A minibinder for GDP-mannose pyrophosphatase

A tyrosine, set on a strand among hydrophobic neighbours, marks this site on GDP-mannose pyrophosphatase from the Bacteroidota/Chlorobiota group. A 67-residue minibinder meets it with a helix, strands and loops. All structures and binding effects here are computed, not measured.

Target: MNLKLLKRNIIYEGKVFTTIVDDVEYPSGNRSIREVAKHPGGAVILAIFPDEKILLIKQHRYPIDKFIYELPAGKLNKGEDPLDCAKRELEEETGYMAYNWEKLTAIYTTPGFCSEQLHIFLATELQLSENGRNLEEGELTMTLEIVPIQKAIDMIENQEIVDGKTICGIMLGYHKINKYKK

Starting binder: SEEDEEEIELSKKDVKKIKKQLSKLNIRIIMGDDPKKNPYYYTQIGKLTNGERVRVRVSKGKIRKLR

Structure prediction before any mutation:
């Protein structure tokens, strides 16, 4: 669809995202509005130990006022390559480094109004970092858990894990692991 | 297949190094529904003080090398 941009209105330029309201015109000449949240995107890490256990975090999410289980993840810095972001965020949030990396996928979280794209990686050959964790103040209540991937699948099925990027990463990683076994 | 890999003692220096790193993480190990398949431990790569990278089994109170 070739919408014509008539005017872009930046409503709020925030630390996490920018809110935009575009005035647009259809090919028919009819006019409408497009509400957009511009987000820089991020990286998500499925980190797997040799015994098929994964790293999960449990953290508070302010918009829903709940602690939920998530894969380690974080926002891209300006100009940052997604793989570099994944390596940095894994170390900062968990204190682990990985010596083998593979891209699983890239997803759009809510493309109806948000530009956020998340790059999901599989990380193996996990080793403790000499640098430890580097948590921001809002992350200090975060807990780090090691969970068998089969248990994580059960947690998805019983709705203990409800985070979209986390479900995608676990399910895709689980599928890939089983594919390599057969 | 057996997950009973041979455990080997690490030096006190290497155990102390790894324990110090782990204490900063406050990790919980969540057991699965089948205790035989999902024991209260996990395996990682450990970098020893001499720079050697080895497979290390971590459980509460224990750190052992795997052959």
């Amino acid at each position: 669809m070739n919408l014509k941009l008539l005017k872009r209105n930046i409503i709020y330029e925030g630390k996490v995202f920018t809110t935009i309201v575009d005035d647009v015109e259809y090919p028919s000449g009819n006019r409408s509005i497009r509400e957009v949240a511009k987000h820089p995107g991020g990286a998500v890490i499925l980190a797997i130990f040799p015994d098929e256990k994964i790293l999960l975090i449990k953290q508070h999410r302010y918009p829903i006022d709940k602690f939920i289980y998530e894969l380690p993840a974080g926002k891209l810095n300006k100009g940052e390559d997604p793989l570099d972001c994944a390596k940095r965020e894994l170390e900062e949030e968990t204190g682990y480094m990985a010596y083998n990396w593979e891209k699983l996928t890239a997803i759009y979280t809510t493309p109806g109004f948000c530009s956020e794209q998340l790059h999901i990686f599989l990380a193996t050959e996990l080793q403790l970092s000499e640098n430890g964790r580097n948590l921001e103040e809002g992350e200090l209540t975060m807990t780090l858990e090691i969970v068998p991937i089969q248990k994580a699948i059960d947690m998805i099925e019983n709705q203990e894990i409800v985070d979209g990027k986390t479900i995608c990463g676990i399910m895709l990683g689980y599928h890939k692991i089983n594919k390599y076994k057969k | 297949s057996e997950e009973d890999e041979e455990e080997i003692e690490l030096s006190k220096k290497d155990v102390k190094k790894i324990k110090k790193q782990l204490s900063k993480l406050n990790i919980r190990i969540i057991m699965g529904d089948d205790p035989k398949k999902n024991p209260y431990y996990y395996t990682q790569i450990g970098k020893l003080t001499n720079g050697e990278r080895v497979r290390v089994r971590v459980s509460k109170g224990k750190i052992r090398k795997l052959r």

Swaps always name binder residues. Each mutant is made from the best design so far, initially the starting binder, and compared with it.

1. Problem: How do D33L, Y41V and I45T affect predicted binding strength? Solution: It falls sharply, and no reliable complex emerges. L33 cannot keep the loop's salt bridge to target K151, and T45 brings a smaller, polar side chain to target E125, L126 and Q127. Y41 bonded to target K53 through its backbone, so valine's effect is unclear.

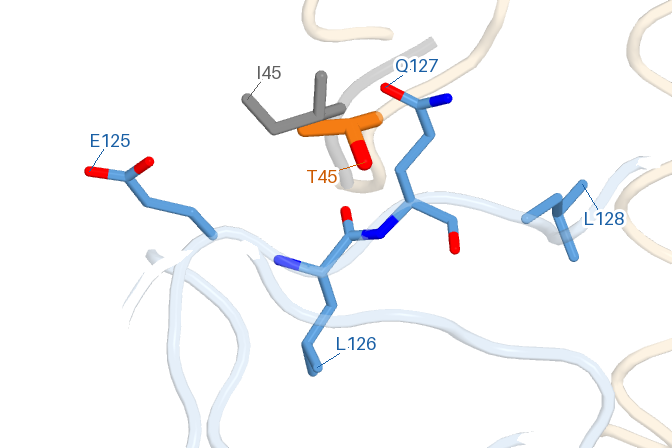
I45T, overlaid on the earlier pose near target E125 to L128, with the old side chain gray, the new orange and the target blue. In every panel, a dashed line is a polar contact in that particular model; the text counts only contacts that most of the models share.

2. Problem: Good or bad for predicted binding: K17F, T43I and I45R? Solution: Very bad, with no dependable pose. Phenylalanine cannot replace the helix's salt bridge to target E130, and isoleucine lacks the hydroxyl T43 offers target D51. R45 adds charge at a previously nonpolar strand position.

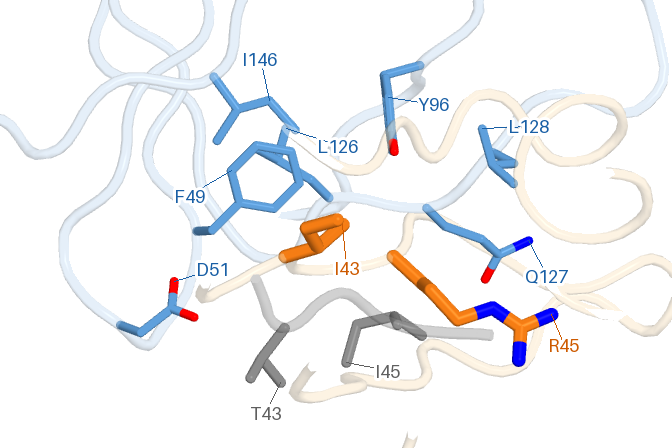
I45R and T43I, overlaid on the earlier pose near target D51, L126 and Q127.

3. Problem: Do I30W, Y41D and T43D help or harm predicted binding? Solution: They harm it greatly, leaving the pose uncertain. Tryptophan may crowd the first strand where I30 meets target E145 and V147. D43 would face target D51, probably turning a hydrogen bond into repulsion.

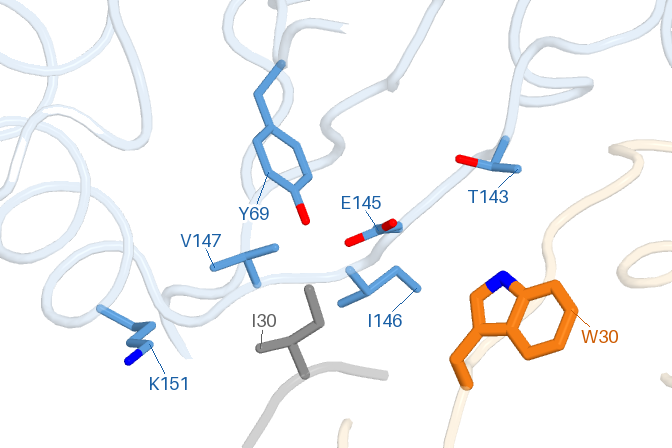
I30W, overlaid on the earlier pose near target E145, I146 and V147.

4. Problem: What do N38Y, Y42I and I45Q do to modelled binding strength? Solution: It drops steeply, and the binder cannot be placed reliably. Y42 rested against target F49 and I146 and hydrogen-bonded to target Y96; isoleucine has neither its ring nor its hydroxyl. Y38 also adds bulk beside target P148, and Q45 adds polarity.

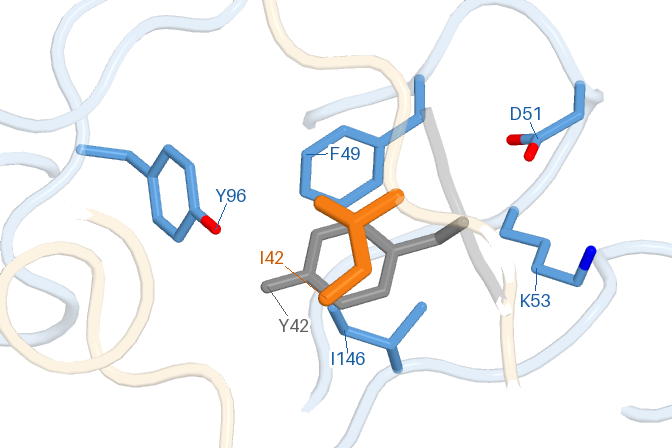
Y42I, overlaid on the earlier pose near target F49, Y96 and I146.

5. Problem: Are Q44A, I45R and R53K good or bad for predicted binding? Solution: Decidedly bad, with no trustworthy complex. Alanine cannot hydrogen-bond to target Y96 as Q44 did, and offers less surface to target F49 and L128. Arginine again displaces a hydrophobic strand residue, though its share of the loss is unknown.

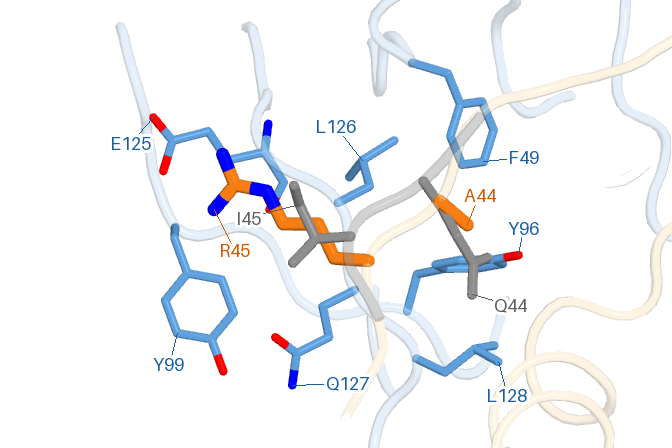
I45R and Q44A, overlaid on the earlier pose near target F49, Y96 and Q127.

6. Problem: Is binding expected to gain or suffer from R28I, P39L and I45F? Solution: It suffers badly, and the pose is unresolved. R28 pairs its backbone with target L144 and I146 and forms a salt bridge with target E145. Isoleucine cannot supply that charge, while F45 may be too bulky.

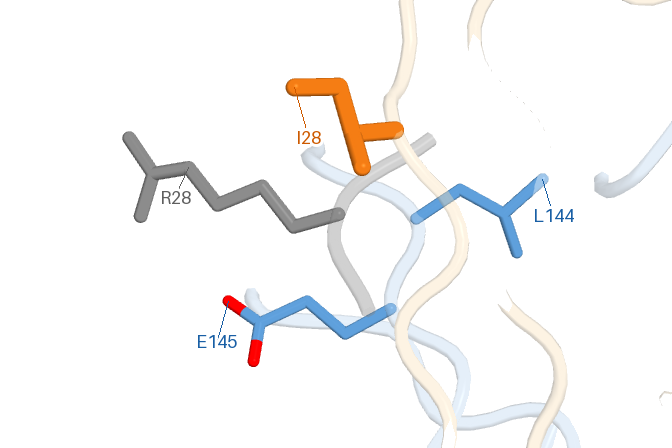
R28I, overlaid on the earlier pose near target L144 and E145.

7. Problem: Identify the impact of Q21N, L22S and R28E on predicted binding. Solution: It weakens greatly, with no convincing pose. Both helix swaps shorten side chains that covered target L128. E28 would set a negative charge against target E145, where arginine was attracted.

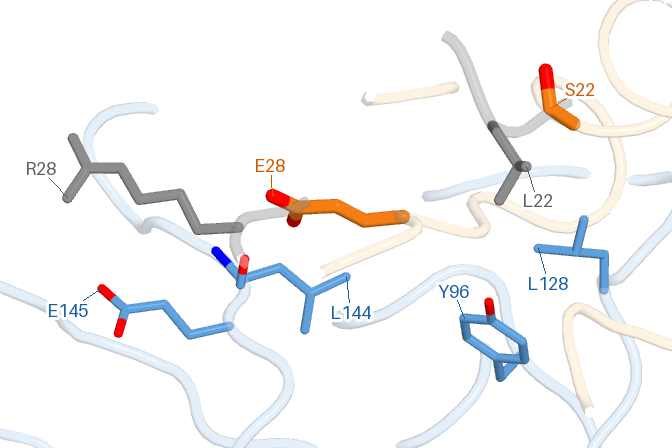
R28E and L22S, overlaid on the earlier pose near target L128 and E145.

8. Problem: Good or bad for modelled binding: L22M, I27V and R28E? Solution: Very bad, and the placement is doubtful. Methionine stays hydrophobic, and valine only trims the side chain lying against target Y96, L144 and I146. That makes the charge reversal beside target E145 the likeliest culprit, though it is not isolated.

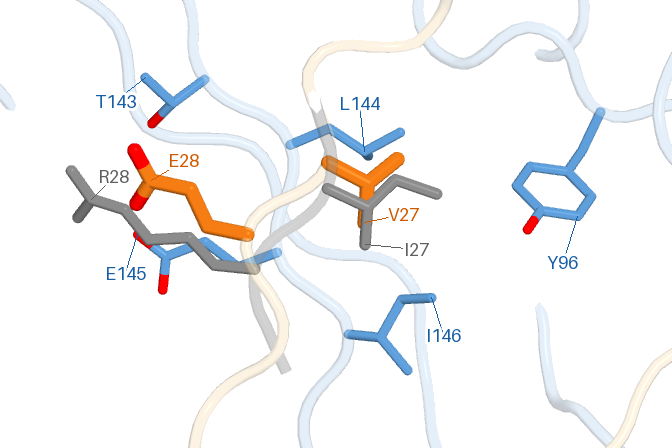
R28E and I27V beside target Y96, L144, E145 and I146.

9. Problem: Do L25I, I45V and K47R help or harm predicted binding? Solution: They harm it, and no firm pose results. All are conservative, but L25 fits against target Y96, L128 and R133, and isoleucine's branch near the backbone may suit that helix position poorly. V45 also offers less surface.

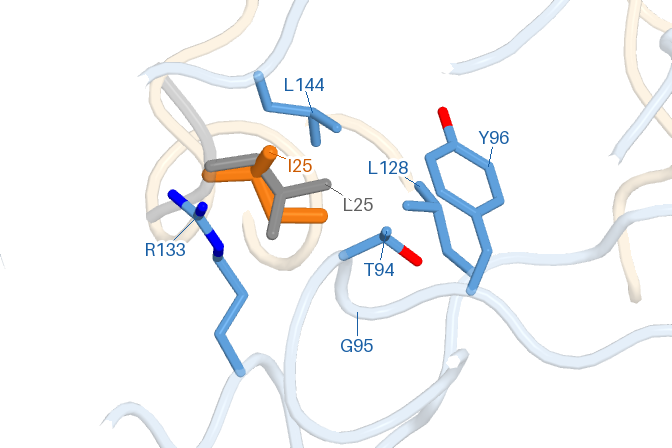
L25I beside target Y96, L128 and R133.

10. Problem: How do I29L, I45L and R53I affect predicted binding strength? Solution: It increases, and all three swaps carry forward. L29 settles against target K53 and I146, where isoleucine only grazed I146. L45 keeps its backbone pairing with target L126 and reaches target Y99, which I53 now just brushes. Better nonpolar fit may outweigh the lost bonds from binder R53, D33 and Y42 to target Q127, K151 and Y96, respectively.

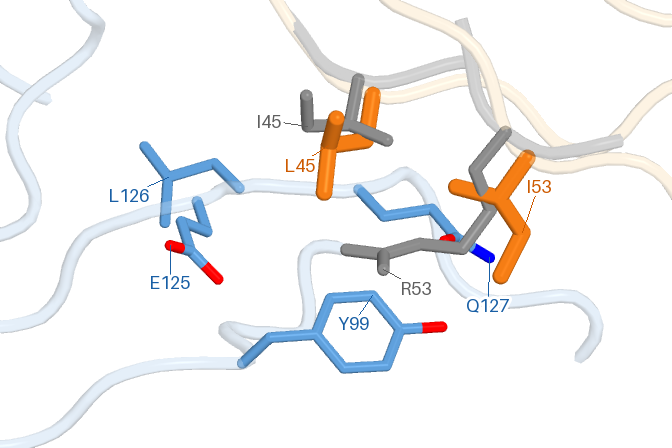
I45L and R53I beside target Y99, L126 and Q127.

11. Problem: Are R28Q, L29T and Y42P good or bad for predicted binding? Solution: Very bad, with no credible complex. Glutamine gives up the charge facing target E145, and threonine shrinks the contact L29 made. Proline removes the ring against target F49 and I146 and probably distorts the binder's second strand.

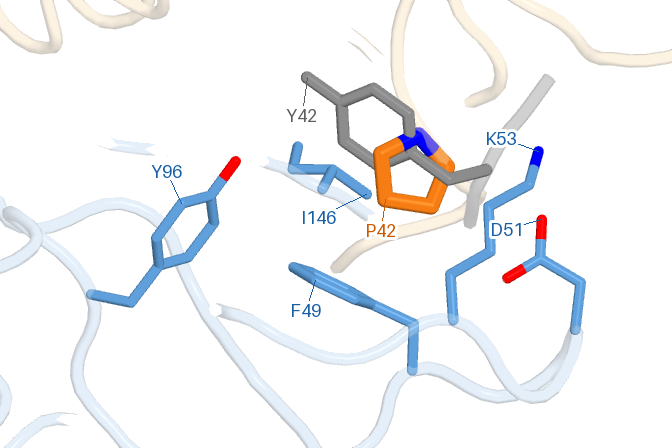
Y42P beside target F49, Y96 and I146.

12. Problem: Do L22R, T43K and I53E help or harm modelled binding? Solution: They harm it severely, leaving the pose unsettled. R22 brings charge to hydrophobic target L128. Lysine could attract target D51, but may be too long for threonine's place against target P50.

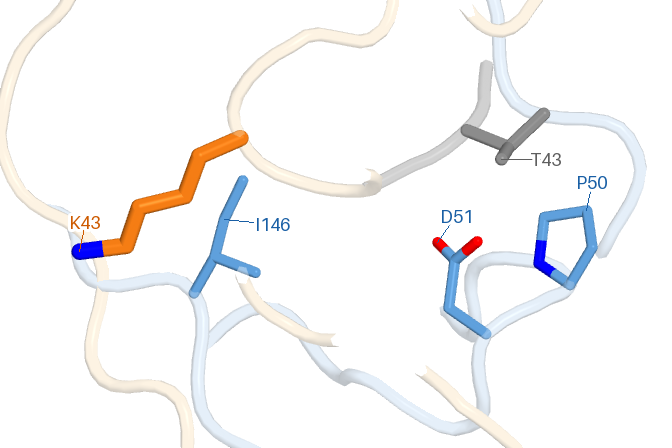
T43K, overlaid on the earlier pose near target P50 and D51.

13. Problem: What do L25W, L29S and I53K do to predicted binding strength? Solution: It plunges, and no reliable pose remains. Tryptophan may overfill leucine's space by target Y96 and R133, while serine is probably too small and polar to cover target I146.

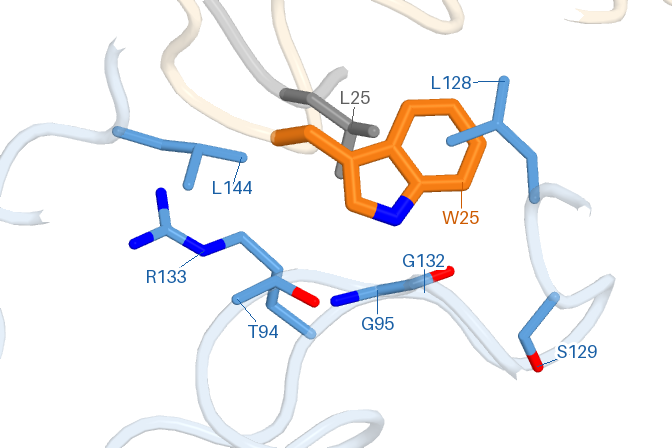
L25W beside target L128, R133 and L144.

14. Problem: Good or bad for predicted binding: Q21L, Q44T and G46A? Solution: Very good, and this becomes the best design so far. L21 lies against target E130 as well as L128. T44 stays against target F49 and Y96 but hydrogen-bonds to the target L126 backbone instead of Y96. A46 makes only light contact. Binder Y42 regains its bond to target Y96, and L45 adds backbone pairing with target L128, suggesting a better-seated strand.

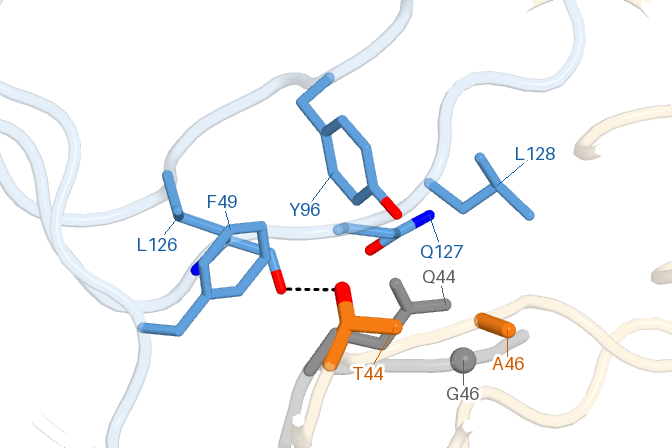
Q44T and G46A beside target F49, Y96, L126 and L128.

15. Problem: Do K17F, L21Q and T44Q help or harm predicted binding? Solution: They harm it greatly. F17 loses the salt bridge to target E130, although binder K47 forms one. Q21 no longer reaches that glutamate, and Q44 bonds to target Y96 again instead of the L126 backbone. Keeping A46 does not compensate.

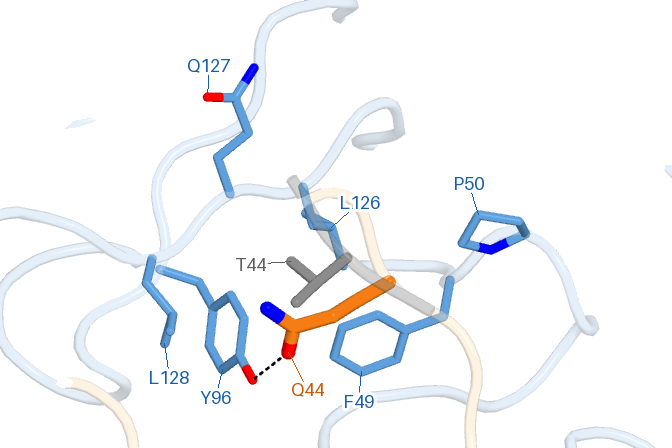
T44Q beside target F49, Y96 and L126.

16. Problem: Identify the impact of K17R, I30K and A46T on predicted binding. Solution: It weakens. R17 keeps the salt bridge to target E130, K30 gains one with target E145 while losing side-chain contact with I146, and T46 remains peripheral. These contacts do not clearly explain the decline.

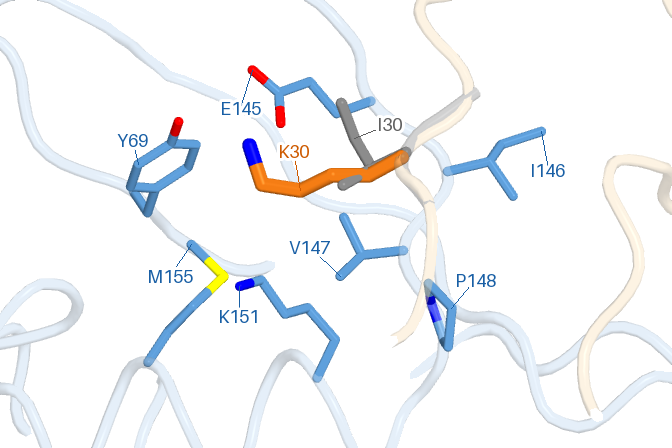
I30K beside target E145, I146, V147 and M155.

17. Problem: Are L22W, I30L and L45Y good or bad for modelled binding? Solution: Very bad. W22 only skims target L128, L30 trades side-chain contact with target I146 for Y69, and Y45 loses target Y99. Backbone pairing survives, so poorer side-chain fit is the likely cause.

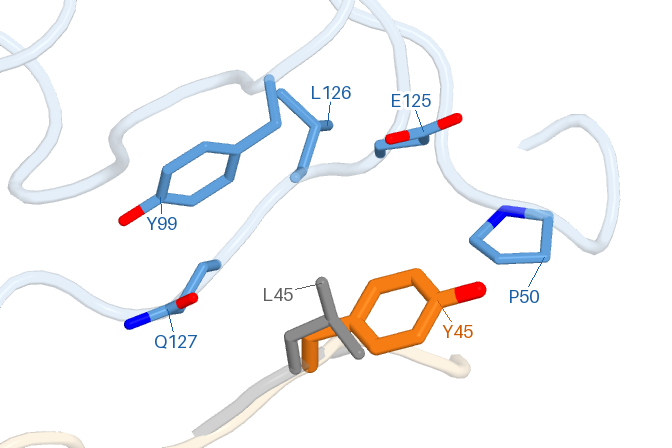
L45Y beside target Y99, E125, L126 and Q127.

18. Problem: Do L29E, Y42L and L45M help or harm predicted binding? Solution: They harm it. E29 loses leucine's close fit against target K53 and I146, and binder R28 loses its backbone bond to I146. L42 still meets target F49 but cannot hydrogen-bond to Y96. M45 retains leucine's contacts, so it seems least responsible.

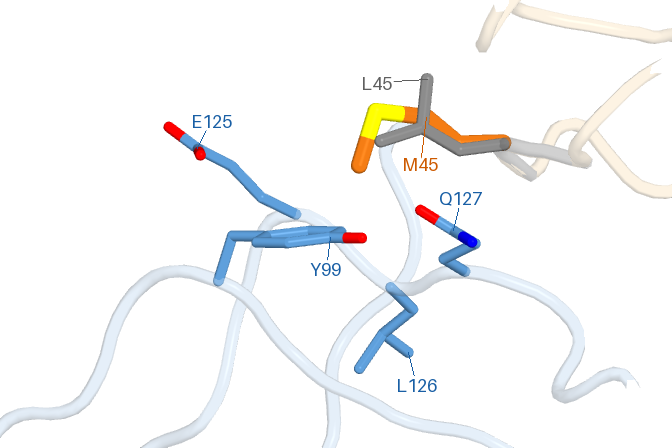
L45M beside target Y99, E125, L126 and Q127.

The best design overall is mutant 14, carrying Q21L, I29L, Q44T, I45L, G46A and R53I. Its modelled interface is confident, and it is predicted to bind far better than the starting binder.

Final binder: SEEDEEEIELSKKDVKKIKKLLSKLNIRLIMGDDPKKNPYYYTTLAKLTNGEIVRVRVSKGKIRKLR

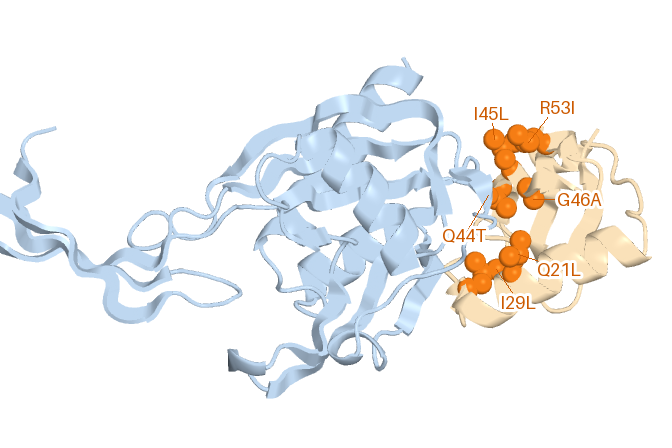
The final complex, with the target pale blue, the binder pale orange and the changed side chains as orange spheres.

The predictions favor two binder strands pairing with the target's backbone: R28 and I30 with target L144 and I146, and L45 with target L126 and L128. Around these, they favor medium-sized hydrophobic side chains: leucines at binder positions 21 and 22 over target L128, L25 and I27 against target Y96, L29 and I30 against target I146, and L45 reaching target Y99.

The favored polar groups have specific partners: binder Y42 with target Y96, T43 with target D51, T44 with the target L126 backbone, and positive K17 and R28 with target E130 and E145.

Since the swaps come in groups, individual preferences remain inferences. The predictions argue against acids at binder positions 28 and 43, large rings at 22, 25, 30 and 45, polar replacements for the hydrophobic contacts, and removing the tyrosine at 42.